Nanobody design against the major allergen Alt a 1

Target, Alt a 1: MQFTTIASLFAAAGLAAAAPLESRQDTASCPVTTEGDYVWKISEFYGRKPEGTYYNSLGFNIKATNGGTLDFTCSAQADKLEDHKWYSCGENSFMDFSFDSDRSGLLLKQKVSDDITYVATATLPNYCRAGGNGPKDFVCQGVADAYITLVTLPKSS

Starting nanobody (both chains are numbered sequentially): QVQLVESGGGLVQPGGSLRLSCAASGFTFSDYYLTWVRQAPGKGPEWIADISYKGNTYRDDSTKGRFTISRDNAKNTLYLQMTSLKPEDTALYYCTALGLSGSPYGETLYYRGPGTQVTVSS

All structures and binding effects described here are computed predictions, not measurements.

1. Can you tell me whether Tyr53Gln/Lys54Asn/Thr108Asn compromises binding? Prediction: yes, it does. In the starting nanobody, Tyr53 hydrogen-bonds to target Asp100, Lys54 forms a salt bridge with target Asp102, and Thr108 bonds to the target backbone at Thr121 and Thr149. The variant cannot be placed reliably, but losing an aromatic ring and a positive charge may contribute.

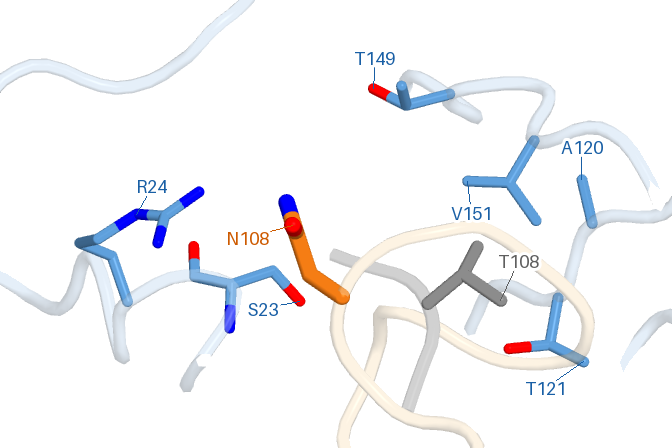
Thr108Asn overlaid near target Thr121 and Thr149, with the old side chain gray, the new one orange and target residues blue. The close-ups each come from a single predicted structure, whose polar contacts are dashed; some don't hold up in repeat predictions, and the text doesn't count them.

2. Does Tyr33Phe/Ser103Gly/Pro104Asp give better affinity than the running best, still the starting design? Prediction: no, poorer affinity. Binder Tyr33 rests against target Leu107, Ser103 grazes target Thr123, and Pro104 fits against target Pro125 and Ala146. The new contacts are uncertain. Removing proline and adding glycine could loosen this loop, CDR3.

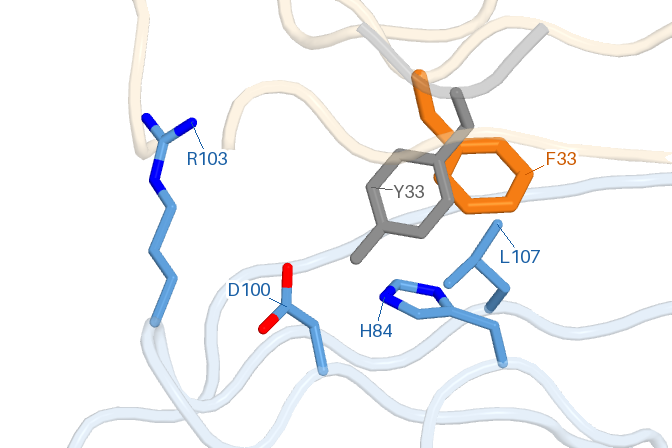
Tyr33Phe near target His84, Arg103 and Leu107.

3. How does Asn56His/Leu98Ser/Tyr105Arg bind compared with the running best? Prediction: more weakly. Binder Asn56 bonds to the backbone of target Asp83, Leu98 contacts target Thr121, and Tyr105 lies against target Val32, Thr34 and Tyr147. No dependable pose emerges, though serine and arginine plausibly sacrifice nonpolar packing.

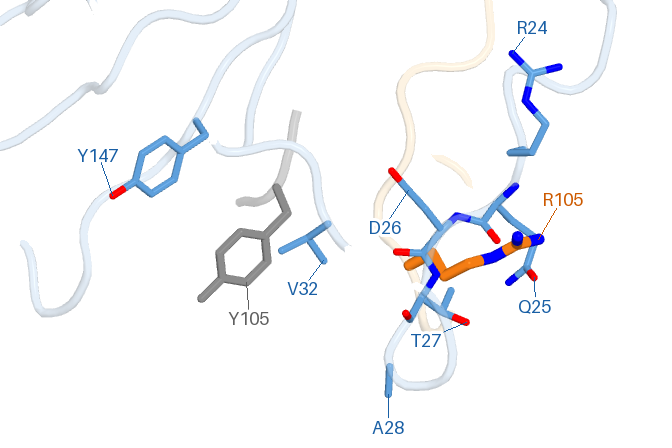
Tyr105Arg overlaid near target Val32 and Tyr147.

4. Might Thr108His be expected to bind more poorly? Prediction: yes, poorer binding is expected. Besides bonding to the target backbone, binder Thr108 nestles against target Ala120 and Val151. Histidine's placement is unresolved, but its ring is probably too bulky for this spot.

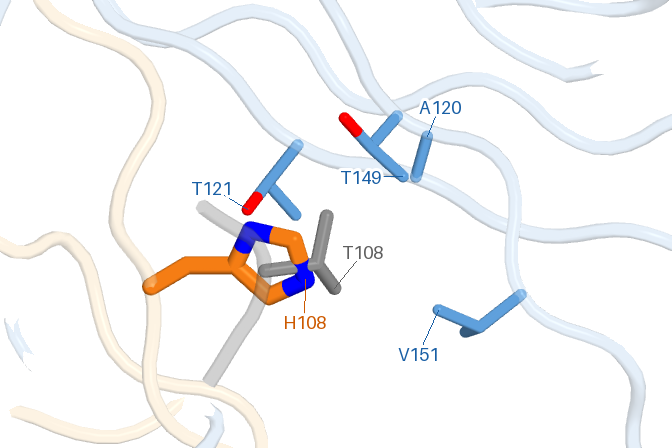
Thr108His overlaid near target Ala120, Thr121, Thr149 and Val151.

5. Does Ser52Leu/Tyr58Phe/Gly102Glu enhance binding? Prediction: no, it reduces binding. Binder Ser52 touches target His84, Tyr58 leans on target Trp86, and Gly102 skims target Thr123. Leucine might crowd the histidine, but with three changes and no trustworthy pose, the cause stays open.

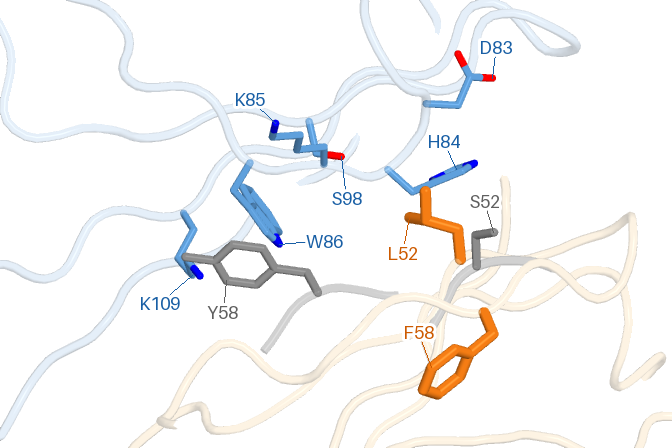
Ser52Leu/Tyr58Phe overlaid near target His84 and Trp86.

6. Is binding compromised by Ser52Gly/Lys54Arg/Leu98Gly? Prediction: yes, it is. The original residues meet target His84, Asp102 and Thr121, respectively. Arginine keeps the positive charge, whereas the glycines remove side chains that supplied packing. That loss may matter, although the variant's arrangement is unclear.

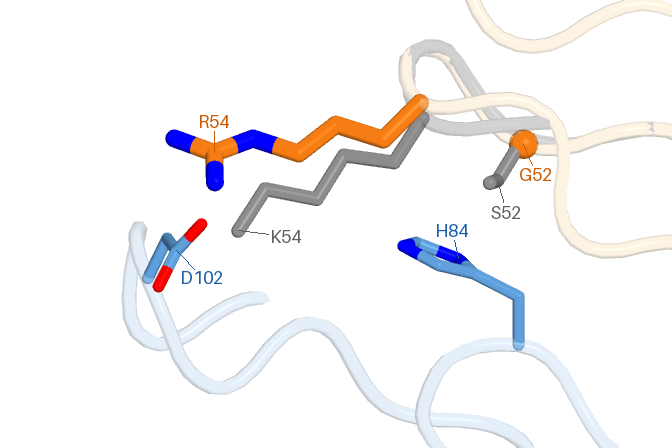
Ser52Gly/Lys54Arg overlaid near target His84 and Asp102.

7. Does Asp50Lys give better affinity than the running best? Prediction: no, affinity falls. Binder Asp50, in CDR2, hydrogen-bonds to target Trp86. Lysine's contacts cannot be assigned, but its longer, positive side chain cannot accept a bond from tryptophan's ring NH, a likely reason for the decline.

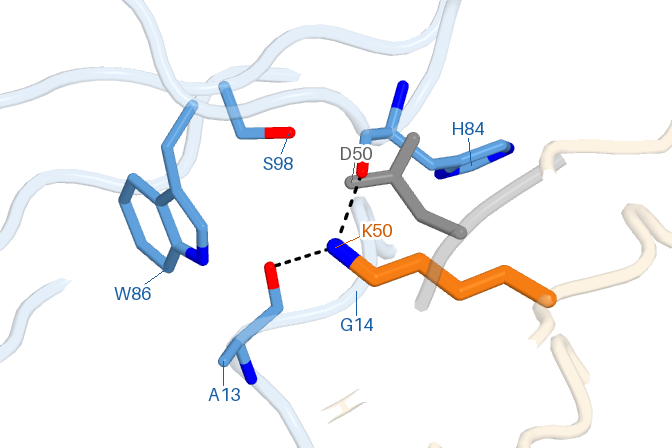
Asp50Lys near target His84 and Trp86.

8. Might Tyr58His/Ser103Ala/Gly106Tyr bind more poorly? Prediction: yes, it should. Binder Tyr58 contacts target Trp86, Ser103 brushes target Thr123, and Gly106 pairs backbone to backbone with target Tyr147 and Thr149. A tyrosine could obstruct that close pairing, though no reliable structure shows this.

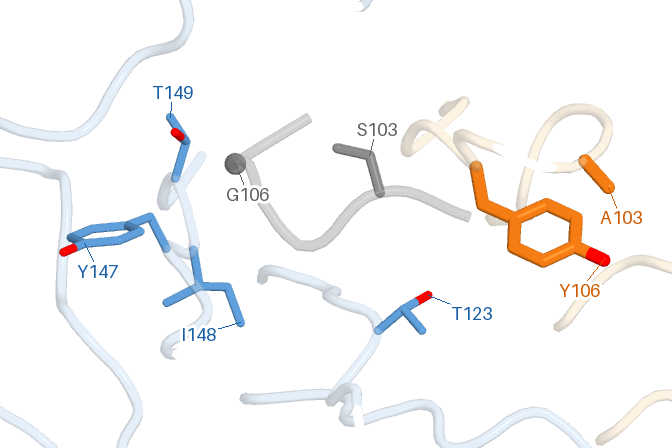
Ser103Ala/Gly106Tyr overlaid near target Thr123, Tyr147 and Thr149.

9. Does Tyr33Phe/Ser101Gly/Leu109Arg enhance binding? Prediction: yes, and it becomes the running best. Phe33 keeps the contact with target Leu107 and adds target Trp86. Where Ser101 had no stable partner, the Gly101 backbone bonds to target Thr121 and Thr123. Leu109 grazed target Thr121, while Arg109 makes no lasting contact. The pose shifts, bringing binder Glu107 into hydrogen bonds with target Thr33 but costing some packing, including binder Pro104 against target Pro125. Glycine may let the loop approach more closely, though this round cannot apportion credit.

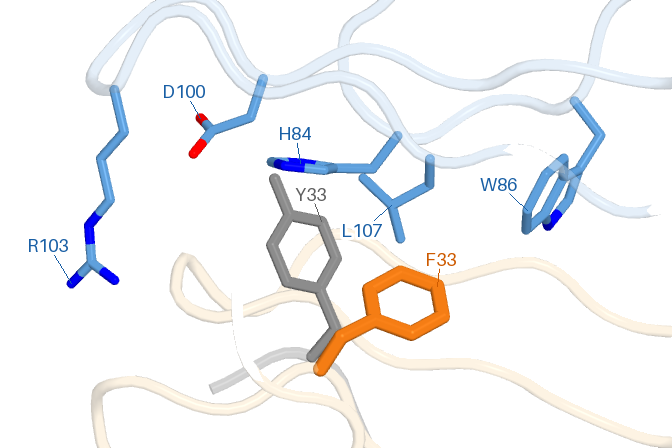
Tyr33Phe near target Trp86 and Leu107.

10. Can you tell me whether Asp31Ser compromises binding? Prediction: yes, severely. In the running best, Asp31 of CDR1 forms a salt bridge with target Arg103. The variant has no well-defined pose, and neutral serine cannot keep that charge pair, which probably explains the drop.

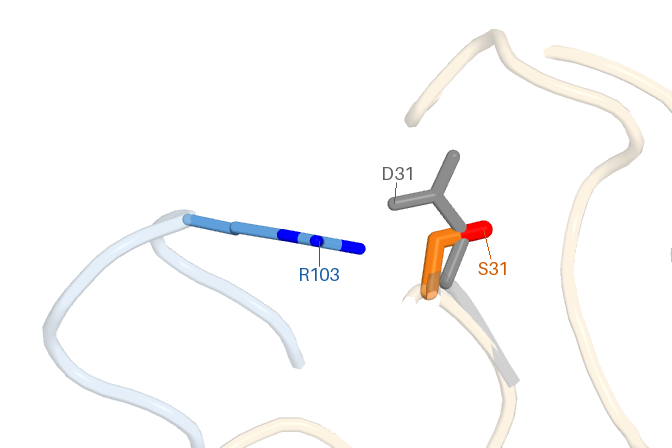
Asp31Ser overlaid near target Arg103.

11. Does Thr108Asp improve on the affinity of the running best? Prediction: no, affinity is far poorer. Binder Thr108 now bonds to both backbone and side chain of target Thr121. Aspartate's position is uncertain, but it lacks the hydroxyl donor and may bury a charge.

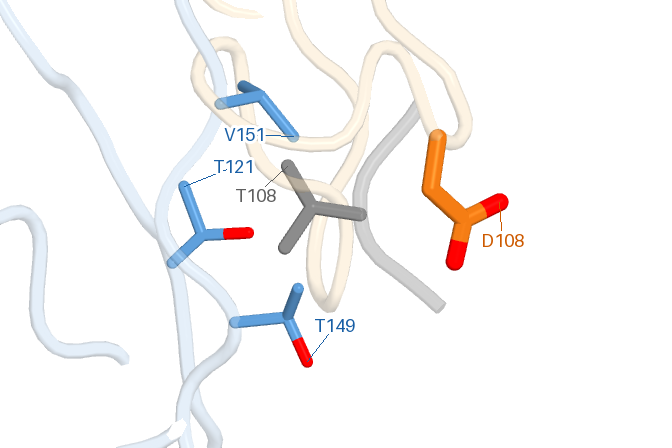
Thr108Asp overlaid near target Thr121, Thr149 and Val151.

12. How does Asp31Gly/Phe33Leu/Ser52Val bind compared with the running best? Prediction: much more weakly. The changes remove the charge facing target Arg103, the ring against target Trp86 and Leu107, and the serine now bonded to target His84. No replacement contacts can be trusted, and round 10 suggests that losing Asp31 could suffice.

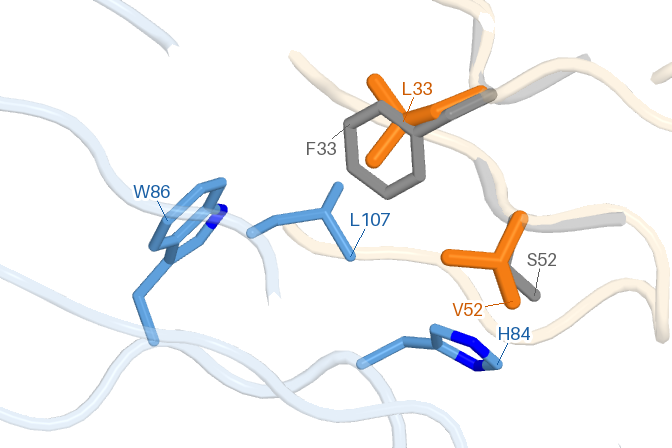
Phe33Leu/Ser52Val overlaid near target His84, Trp86 and Leu107.

13. Might Leu98Arg/Gly101Asp/Tyr110Val bind more poorly? Prediction: yes, far more poorly. Binder Leu98 sits against target Val119 and Thr121, Gly101 bonds to target Thr121 and Thr123, and Tyr110 covers target Val119 and Val151 through Pro154. The new pose is undetermined, but adding charges to this largely uncharged surface could be costly.

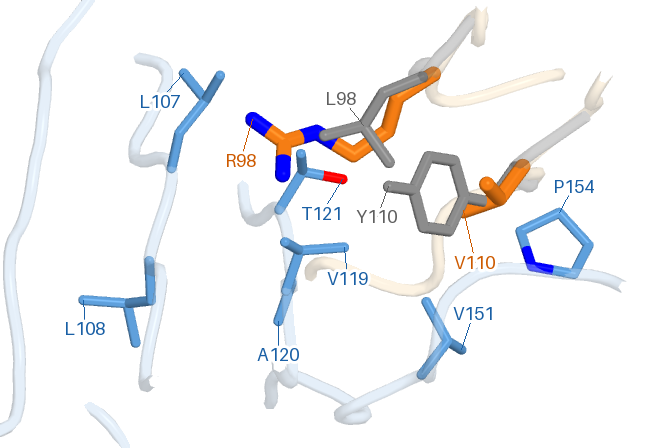
Leu98Arg/Tyr110Val overlaid near target Val119, Thr121, Val151 and Pro154.

14. Does Phe33Tyr enhance binding? Prediction: no, it greatly reduces binding. This reversal isolates one change from round 9, showing that Phe33 matters in the running best. Its ring meets target Trp86 and Leu107, where a hydroxyl may fit poorly in the shifted pose, though tyrosine's contacts are unresolved. Phe33 is not enough to carry the combination in round 2, so context counts.

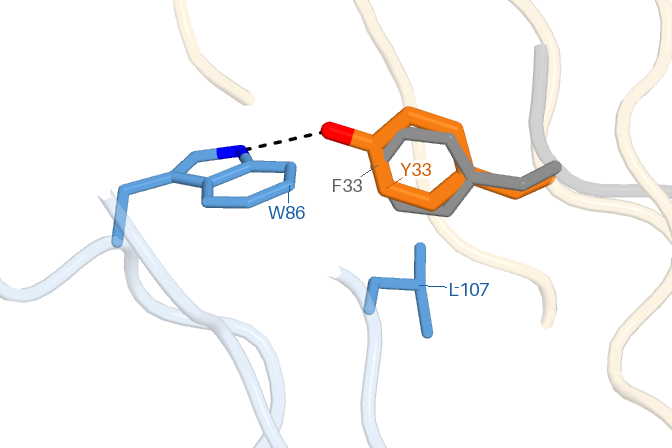
Phe33Tyr near target Trp86 and Leu107.

15. Is binding compromised by Asp31Thr/Leu100Val/Gly101Glu? Prediction: yes, heavily. Binder Asp31 pairs with target Arg103, Leu100 touches target Arg103 and Gly105, and Gly101 bonds to target Thr121 and Thr123. Without a convincing pose, the missing salt bridge and the added bulk at binder position 101 are both suspects.

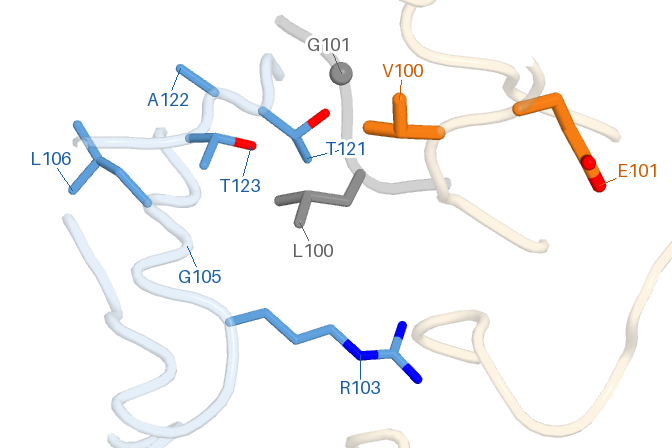
Leu100Val/Gly101Glu overlaid near target Arg103, Gly105, Thr121 and Thr123.

16. Does Tyr58Asn give better affinity than the running best? Prediction: yes, and the change is kept. Like tyrosine, Asn58 contacts target Trp86, but it adds a hydrogen bond to the backbone of target His84, which its short amide seems well placed to reach. As the pose shifts, binder Trp47 gains target Trp86 and binder Gln39 reaches target Lys155 and Ser156. Some contacts lapse, including the bond from binder Gly101 to target Thr121.

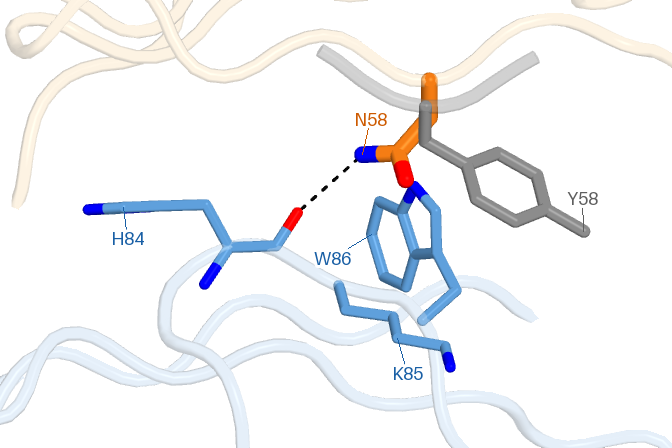
Tyr58Asn near target His84, Lys85 and Trp86.

17. How does Gly99Lys/Gly102Asp/Tyr110Leu bind compared with the running best? Prediction: much more tightly, and all three changes are kept. Binder positions 99 and 102 only brush target Thr121 and Thr123, before and after. Leu110 retains target Val151 and Pro154 and trades target Val119 for Leu153, plausibly a good nonpolar fit. Elsewhere, binder Gly101 regains its bond to target Thr121, Ser103 pairs backbones with target Thr123, and Pro45 meets target Lys155. The contacts do not reveal which change drives so large a gain.

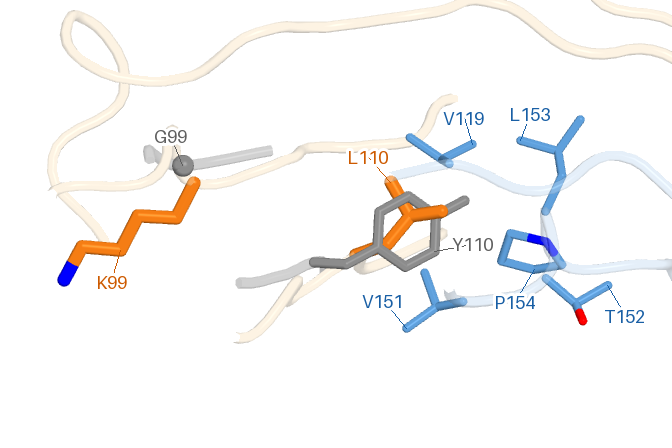
Gly99Lys/Tyr110Leu, with target Val119, Val151, Leu153 and Pro154.

The best design overall carries Tyr33Phe/Tyr58Asn/Gly99Lys/Ser101Gly/Gly102Asp/Leu109Arg/Tyr110Leu and is predicted to bind far better than the start.

Its sequence: QVQLVESGGGLVQPGGSLRLSCAASGFTFSDYFLTWVRQAPGKGPEWIADISYKGNTNRDDSTKGRFTISRDNAKNTLYLQMTSLKPEDTALYYCTALKLGDSPYGETRLYRGPGTQVTVSS

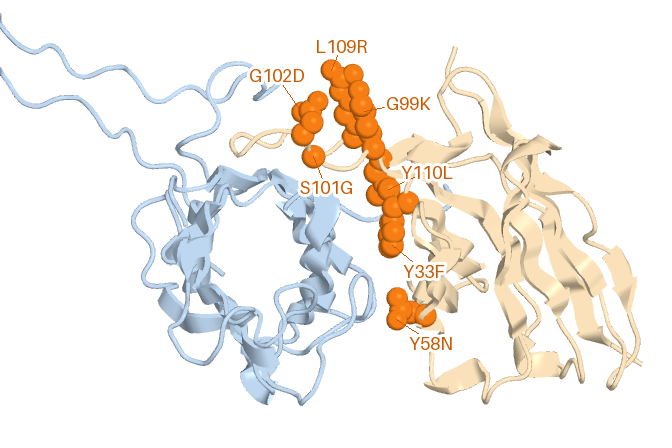
The final complex, with the target pale blue, the binder pale orange and side chains that differ from the start as orange spheres.

What, then, does this target want from a binder? In CDR1, the predictions favor an acidic Asp31 opposite target Arg103 and the hydroxyl-free ring of Phe33 against target Leu107. In CDR2, they favor short hydrogen-bonding side chains, Asp50 and Asn58, beside target Trp86 and His84. In CDR3, they favor the small, neutral Thr108, bonded to the target backbone. Single changes support each of these choices.

Other preferences are less certain because they rest on combined changes. Binder Tyr53 and Lys54 complement target Asp100 and Asp102. Gly101, Ser103, Pro104 and Gly106 supply backbone bonds along target Thr121, Thr123, Tyr147 and Thr149. Leu98 and Tyr105 add packing, and Leu110 covers the nonpolar patch of target Val151, Leu153 and Pro154.

In the binder, the predictions argue against neutralizing position 31, restoring the hydroxyl at 33, reversing the charge at 50, or putting a ring or a negative charge at 108. More tentatively, they favor keeping leucine at 98 and leaving 101 and 106 free of side chains.